# Fitting a minibinder to a Suillus glutathione S-transferase

The surface covered by this 68-residue minibinder was a patch of helices and loops on a glutathione S-transferase from the fungus Suillus. Valine, isoleucine, leucine and methionine made much of it nonpolar, with tryptophans and a few charged side chains among them. Every structure and binding outcome described here was predicted by a computer model, not measured.

Target sequence: MAKLAVVEQSAPSKSPKLTAGELTSKAACDWDNACSTYFMHKDIEPKNQVKIIVFGMLDPRLQTWYLTQLSYPRCWNIPGKVLGSQQGTRGFYEWALDLQNQNTLLYGNPAHLSDIQLCNQLEVNICDKLTTPILRAKLAPDLTLKKWIEEVKHLDDKHLEDLTIHRKFAEDFYKSSKHVQNSHQT

Starting binder sequence: SYSLKDVLEINSKEAIRFLQAFFFYLLQGNDKKVEELLKEAKEKSKKDEDMLVLYEFAKDMFKEFKSN

Here is the predicted structure of the unmutated complex.
Amino acid sequence: MAKLAVVEQSAPSKSPKLTAGELTSKAACDWDNACSTYFMHKDIEPKNQVKIIVFGMLDPRLQTWYLTQLSYPRCWNIPGKVLGSQQGTRGFYEWALDLQNQNTLLYGNPAHLSDIQLCNQLEVNICDKLTTPILRAKLAPDLTLKKWIEEVKHLDDKHLEDLTIHRKFAEDFYKSSKHVQNSHQT
Amino acid sequence: SYSLKDVLEINSKEAIRFLQAFFFYLLQGNDKKVEELLKEAKEKSKKDEDMLVLYEFAKDMFKEFKSN
Repeated sequence: MAKLAVVEQSAPSKSPKLTAGELTSKAACDWDNACSTYFMHKDIEPKNQVKIIVFGMLDPRLQTWYLTQLSYPRCWNIPGKVLGSQQGTRGFYEWALDLQNQNTLLYGNPAHLSDIQLCNQLEVNICDKLTTPILRAKLAPDLTLKKWIEEVKHLDDKHLEDLTIHRKFAEDFYKSSKHVQNSHQT
Repeated sequence: SYSLKDVLEINSKEAIRFLQAFFFYLLQGNDKKVEELLKEAKEKSKKDEDMLVLYEFAKDMFKEFKSN
């Protein structure tokens, strides 16, 4: 049996929500009445009523569509963006959080990735510089998504530290060679 | 054409009531009710700029939802 959409309102001072599910004539009446009563009770100006209606309908088909329209006016394909997203030049943690945020927009949508699927997307599309460190770390296969991201963030942070140390070493070596040259010149 | 950003600026009570009913019937899959609403909105759009914005938006959104 399909779940029915129902109106939820945690308190009279809170905006009503219409849950996802089968939309009946009763749900339509309840939703209209709850919104009208809320607008009147809180003296909500008409210009602010549209937002409450739009974002109060929790059906994922609308939520996904709204977010596509607002965040990326010409982007209709959040699922494709999640599947195709690559780290590129971004830091790993920044990219991983961005991908997680994009995926949360798909809650209730069949295209929503599970934690395992999201982890696989991150691994496939991570930048080449992190591929070897991840393999060498021999991370446990049963890590949660959160823990896996934290470990890879640590590896990325350490890699950046190693690059900084290497550059500083090269700079110090260059300065030492230059100093030795100058002292021979007397 | 009109985007969701334009719809969020709607200030007409009549257009707001239409928006609520439109989304409801669209999600319900009640194509007959959606078409009735669109016909009514088209007539009202001749005298109401907010209703014009909403009609054009809803028409395009209905086409997209039907094609899926």

Each variant was made from the best design so far, called the template, and compared with it. Swaps always refer to binder residues.

## Helix 2 and the loop before it

L27E changed a helix 2 leucine that lay against the target's L23, D59, R61 and L62 and made a backbone hydrogen bond to R61. The swap was computed to be strongly unfavorable. The variant could not be placed reliably on the target, so its contacts were unknown. Glutamate probably suited neither the target's leucines nor the like charge of D59.

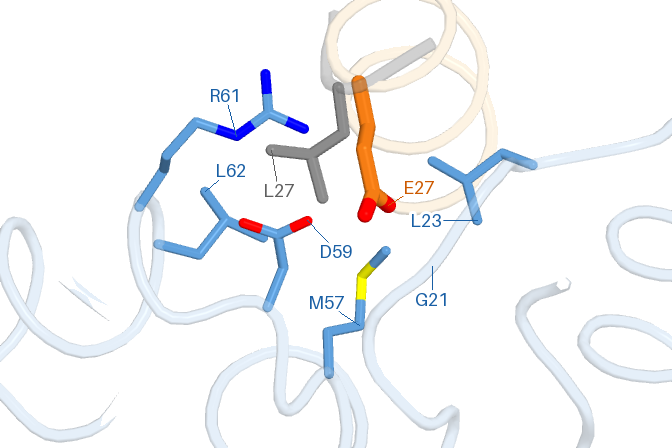
L27E is overlaid on the template's pose near target L23, D59, R61 and L62, with the old side chain gray, the new one orange and target residues blue. In every panel, a dashed line is a polar contact in that particular model; a bond that most other predictions lack is treated as absent in the text.

I10M+M51L paired a loop position that touched target V50 with a helix 4 position that had no lasting target contact. Together the swaps were predicted to be helpful, and the variant became the template. Binder M10 only grazed target P46, K47 and V50, L51 still had no regular partner, and binder L4 lost target Q69. These contacts did not explain the gain, and neither swap could be credited alone.

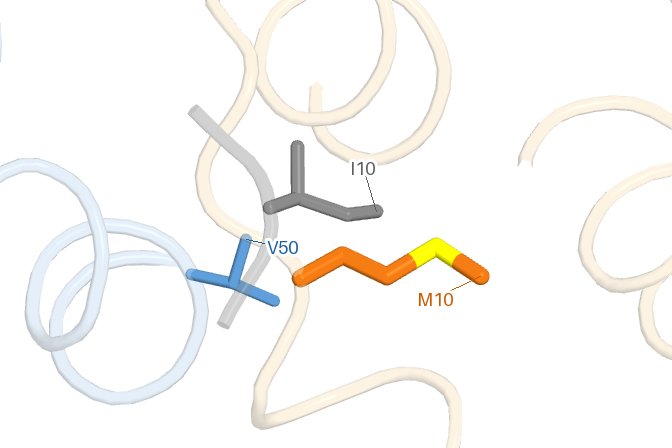
I10M is shown beside target V50.

F23L replaced a helix 2 ring that rested on target V54, M57 and L62. This was computed to be highly favorable and was carried forward. The new leucine kept contact with target M57. Elsewhere, binder L4 traded target W65 for Q69 and Y66's nearby loop residue L70, while binder N11 left target P46 and K47. The smaller side chain may have let the whole binder settle into a better position.

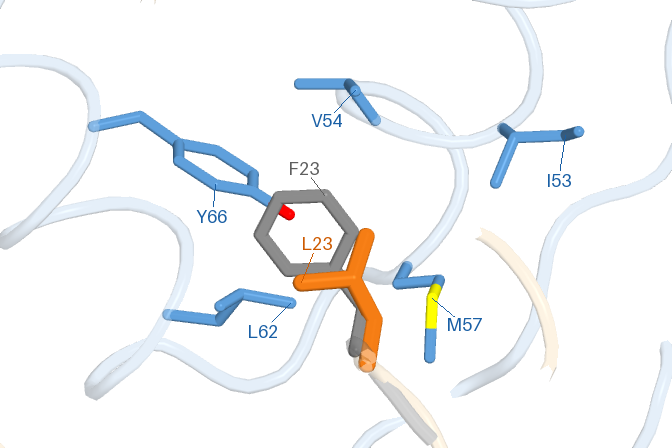
F23L is shown among target I53, V54, M57, L62 and Y66.

Earlier in helix 2, I16M altered an isoleucine in contact with target P46, Q49 and V50. It was predicted to be very harmful, so the template stood. Methionine kept Q49 and V50 but reached target I53 instead of P46. A longer, more flexible side chain may have fitted this spot poorly, even though it was nonpolar.

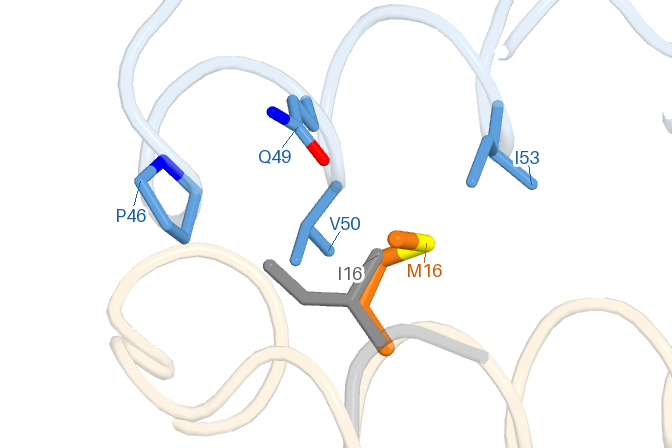
I16M is shown with target P46, Q49, V50 and I53.

## Around the target's W65 and V50

M61L changed a helix 4 methionine that leaned on target W65. The result was computed to be unfavorable, and the swap was dropped. Leucine still met W65, and binder L23 gained target L62, but binder F65 lost its contact with the tryptophan. The branched leucine may have disturbed the way neighboring side chains shared that ring.

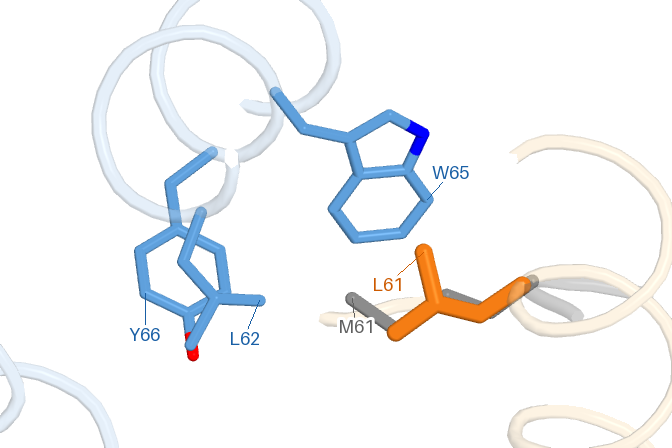
M61L is shown near target L62, W65 and Y66.

I16P returned to the isoleucine facing target P46, Q49 and V50. Predicted to be helpful, it joined the template. Proline kept the same partners, while binder L19 gained contact with V50 and binder N11 settled against target K47, hydrogen bonding to its backbone. Proline often disrupts the middle of a helix but can suit its first turn. Here its compact, rigid ring may have steadied the beginning of helix 2 and the preceding loop.

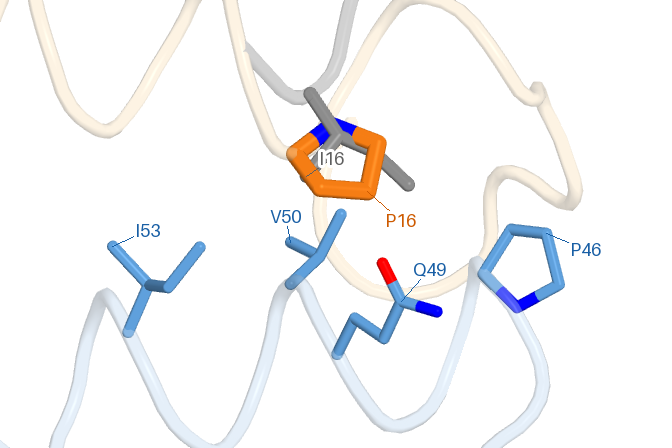
I16P is shown with target P46, Q49, V50 and I53.

L27I+F57V changed both the leucine beside target L23, D59, R61 and L62 and a helix 4 phenylalanine lying on target W65. The pair was predicted to be harmful and was not kept. Binder I27 lost R61, including the backbone hydrogen bond, and binder V57 hardly reached W65. Either loss could have mattered, as could the lower helix preference of side chains that branch next to the backbone.

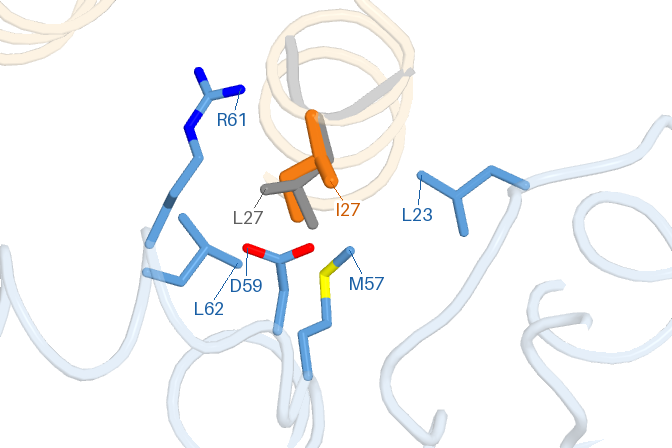
L27I is shown among target L23, M57, D59, R61 and L62.

In P16D+F24L, the outgoing proline touched target P46, Q49 and V50, and the outgoing phenylalanine covered target L18, L23, A27 and A28. This variant was computed to be unfavorable by a wide margin. Aspartate made only glancing contacts, while leucine shifted to target A28, W31 and M57. Binder L19 lost target V50, and the hydrogen bonds from binder Q20 to target W31 and binder L27 to target R61 disappeared. A charge near V50 was a plausible cause, but the missing ring could also have contributed.

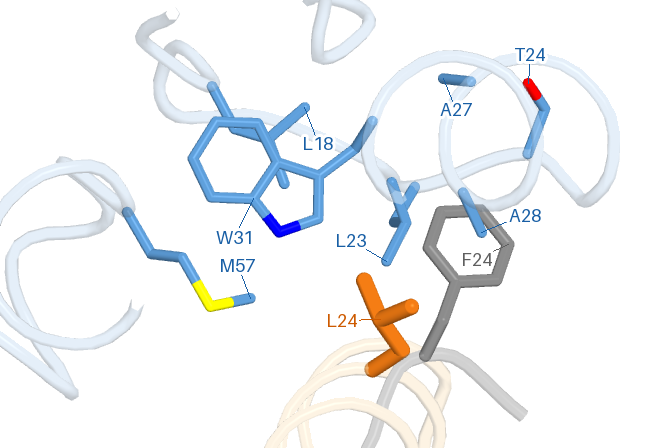
F24L is shown with target L18, L23, A27, A28, W31 and M57.

P16E changed only the proline next to target P46, Q49 and V50. The swap was predicted to be severely harmful, and proline stayed. No dependable bound arrangement emerged. Taken with the other swaps at this position, the result suggested a need for a side chain that was both compact and nonpolar, and glutamate was neither.

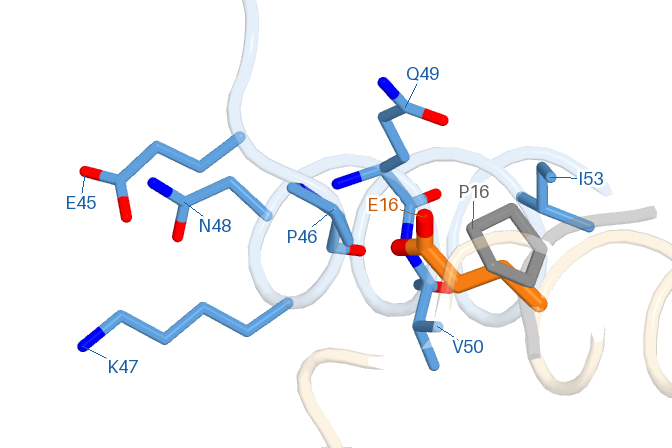
P16E is overlaid on the template's pose near target E45, P46, Q49, V50 and I53.

## Hydrogen bonds at the target's tryptophans

Q20H+F57Y involved a glutamine that touched target W31 and I53 and hydrogen bonded to the W31 backbone, along with the phenylalanine on target W65. The combination was computed to be unfavorable and was set aside. Histidine kept both neighbors and added target D32, but lacked the backbone bond. Tyrosine formed a hydrogen bond to W65, while binder E64 lost its own. The new bond may simply have displaced an existing one, though the effects of the swaps could not be separated.

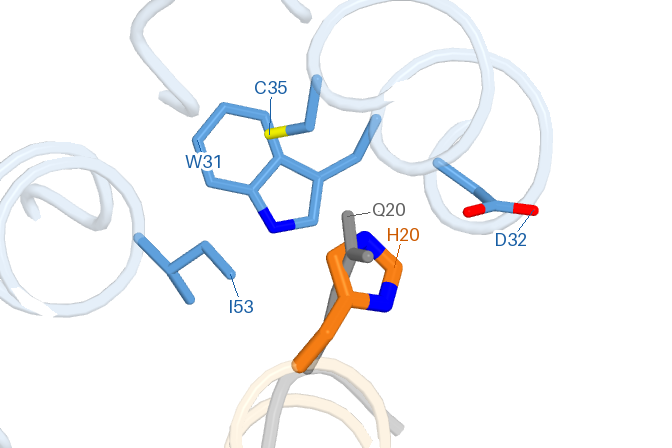
Q20H is shown with target W31, D32, C35 and I53.

E64D shortened the helix 4 glutamate that lay against target W65 and hydrogen bonded to it. It was predicted to be harmless but brought no gain, leaving the template unchanged. Aspartate only brushed target W65 and Q69, which suggested that the glutamate's hydrogen bond contributed little.

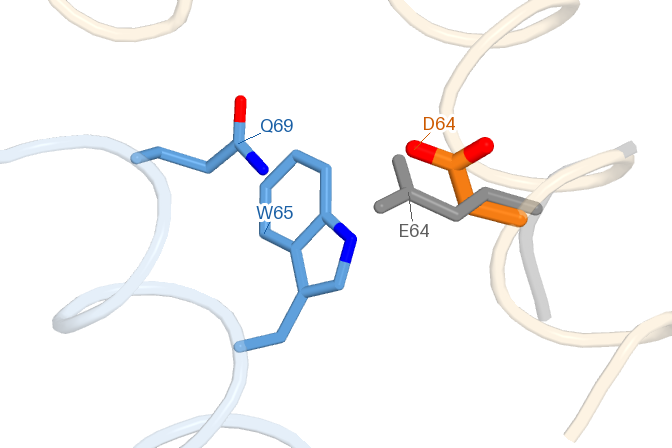
E64D is shown beside target W65 and Q69.

## The patch around target A28 and positions off the interface

F24M replaced the ring spanning target L18, L23, A27 and A28. The effect was computed to be about neutral, and the template kept phenylalanine. Methionine met target L23, A28 and W31. Binder Q20 now hydrogen bonded to the side chain of W31 instead of its backbone, and binder L27 no longer nestled against target R61. A flexible nonpolar chain could apparently cover this patch about as well as the ring.

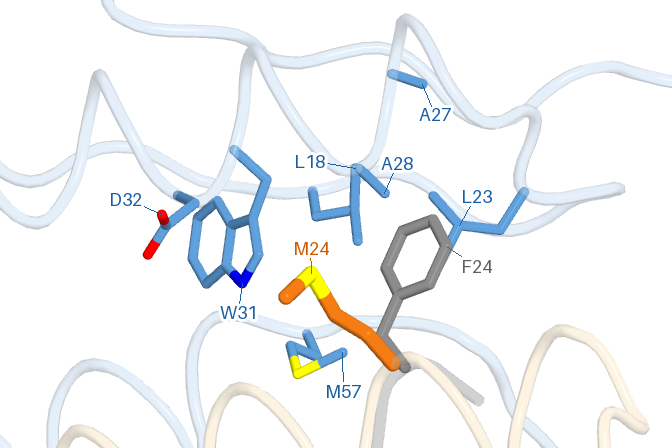
F24M is shown among target L18, L23, A27, A28 and W31.

E49K reversed the charge of a helix 4 residue with no consistent target contact. The reversal was predicted to be harmless, though no improvement, and was not adopted. Lysine found no regular partner either, which probably explained the indifference.

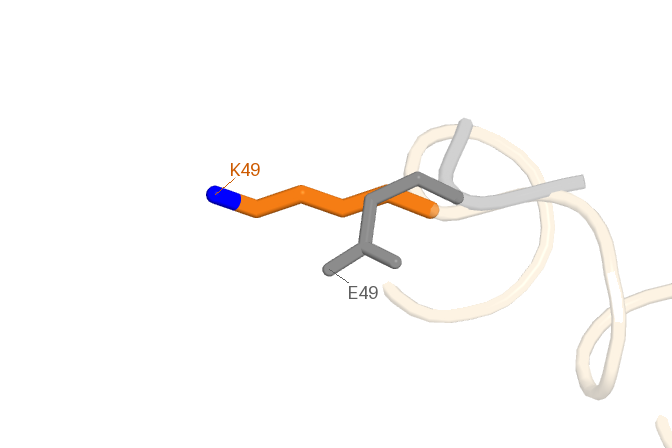
E49K is shown with no target residue close enough to draw.

F24M+E64D combined the swaps of the ring over target A28 and the glutamate bonded to target W65. Like each swap alone, the pair was computed to be roughly neutral, and the template stood. Methionine again touched target L23, A28 and W31, with the same shift in binder Q20's hydrogen bond. This time aspartate bonded to W65, while binder L27 lost both its packing and its backbone bond with target R61. The interface seemed able to absorb these rearrangements.

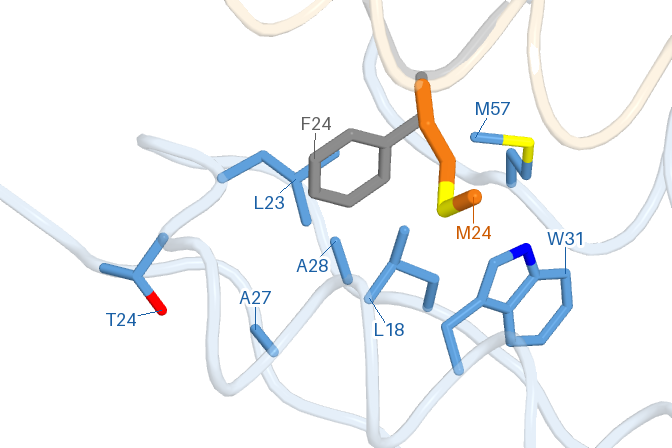
F24M, from F24M+E64D, is shown with target L18, L23, A27, A28 and W31.

F18K put a charge in place of a helix 2 ring that had no persistent contact with the target. It was predicted to be harmless, without a benefit to carry forward. Lysine also stayed off the interface. Binder E9 gained a salt bridge to target K47 and binder Q20 reached target C35, while packing was lost between binder L19 and target V50 and between binder E64 and target W65. These shifts may have been minor or may have cancelled out.

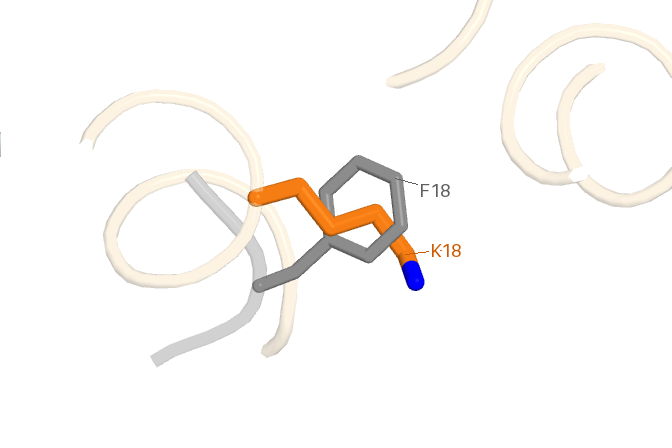
F18K is shown without target residues, as none lay near enough to draw.

## The whole interface

The best design carried I10M+I16P+F23L+M51L. It was computed to be far more favorable than the start, and its interface was predicted with confidence.

Final binder sequence: SYSLKDVLEMNSKEAPRFLQAFLFYLLQGNDKKVEELLKEAKEKSKKDEDLLVLYEFAKDMFKEFKSN

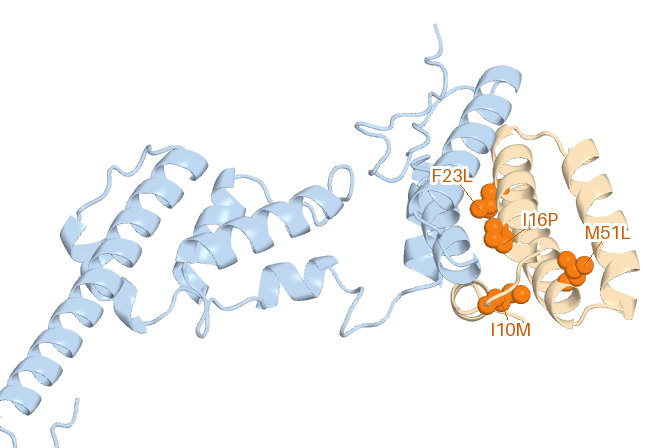
The final complex is shown with the target pale blue, the binder pale orange and the side chains that differ from the start as orange spheres.

The predictions favored a largely nonpolar binding face centered on helix 2. Binder position 16 did best with a compact, uncharged proline against target P46, Q49 and V50. Position 23 preferred leucine to phenylalanine over target V54 and M57, while position 24 accepted phenylalanine or methionine near target A28. Leucine remained the choice at 27, beside target L23 and L62, and glutamine at 20, bonded to target W31, although isoleucine and histidine at those respective positions were tried only in paired swaps.

Around that helix, binder F57, M61 and F65 gathered on target W65, with either glutamate or aspartate tolerated at 64. Binder L4, L8 and L19 added nonpolar contacts, and N11 and Q28 bonded to the target's backbone, but none of these was varied.

The predictions argued against acidic side chains at binder positions 16 and 27, methionine at 16 and leucine at 61, and less directly against replacing F57. Overall, they favored nonpolar side chains whose size and shape suited each site, even when a larger one touched more of the target.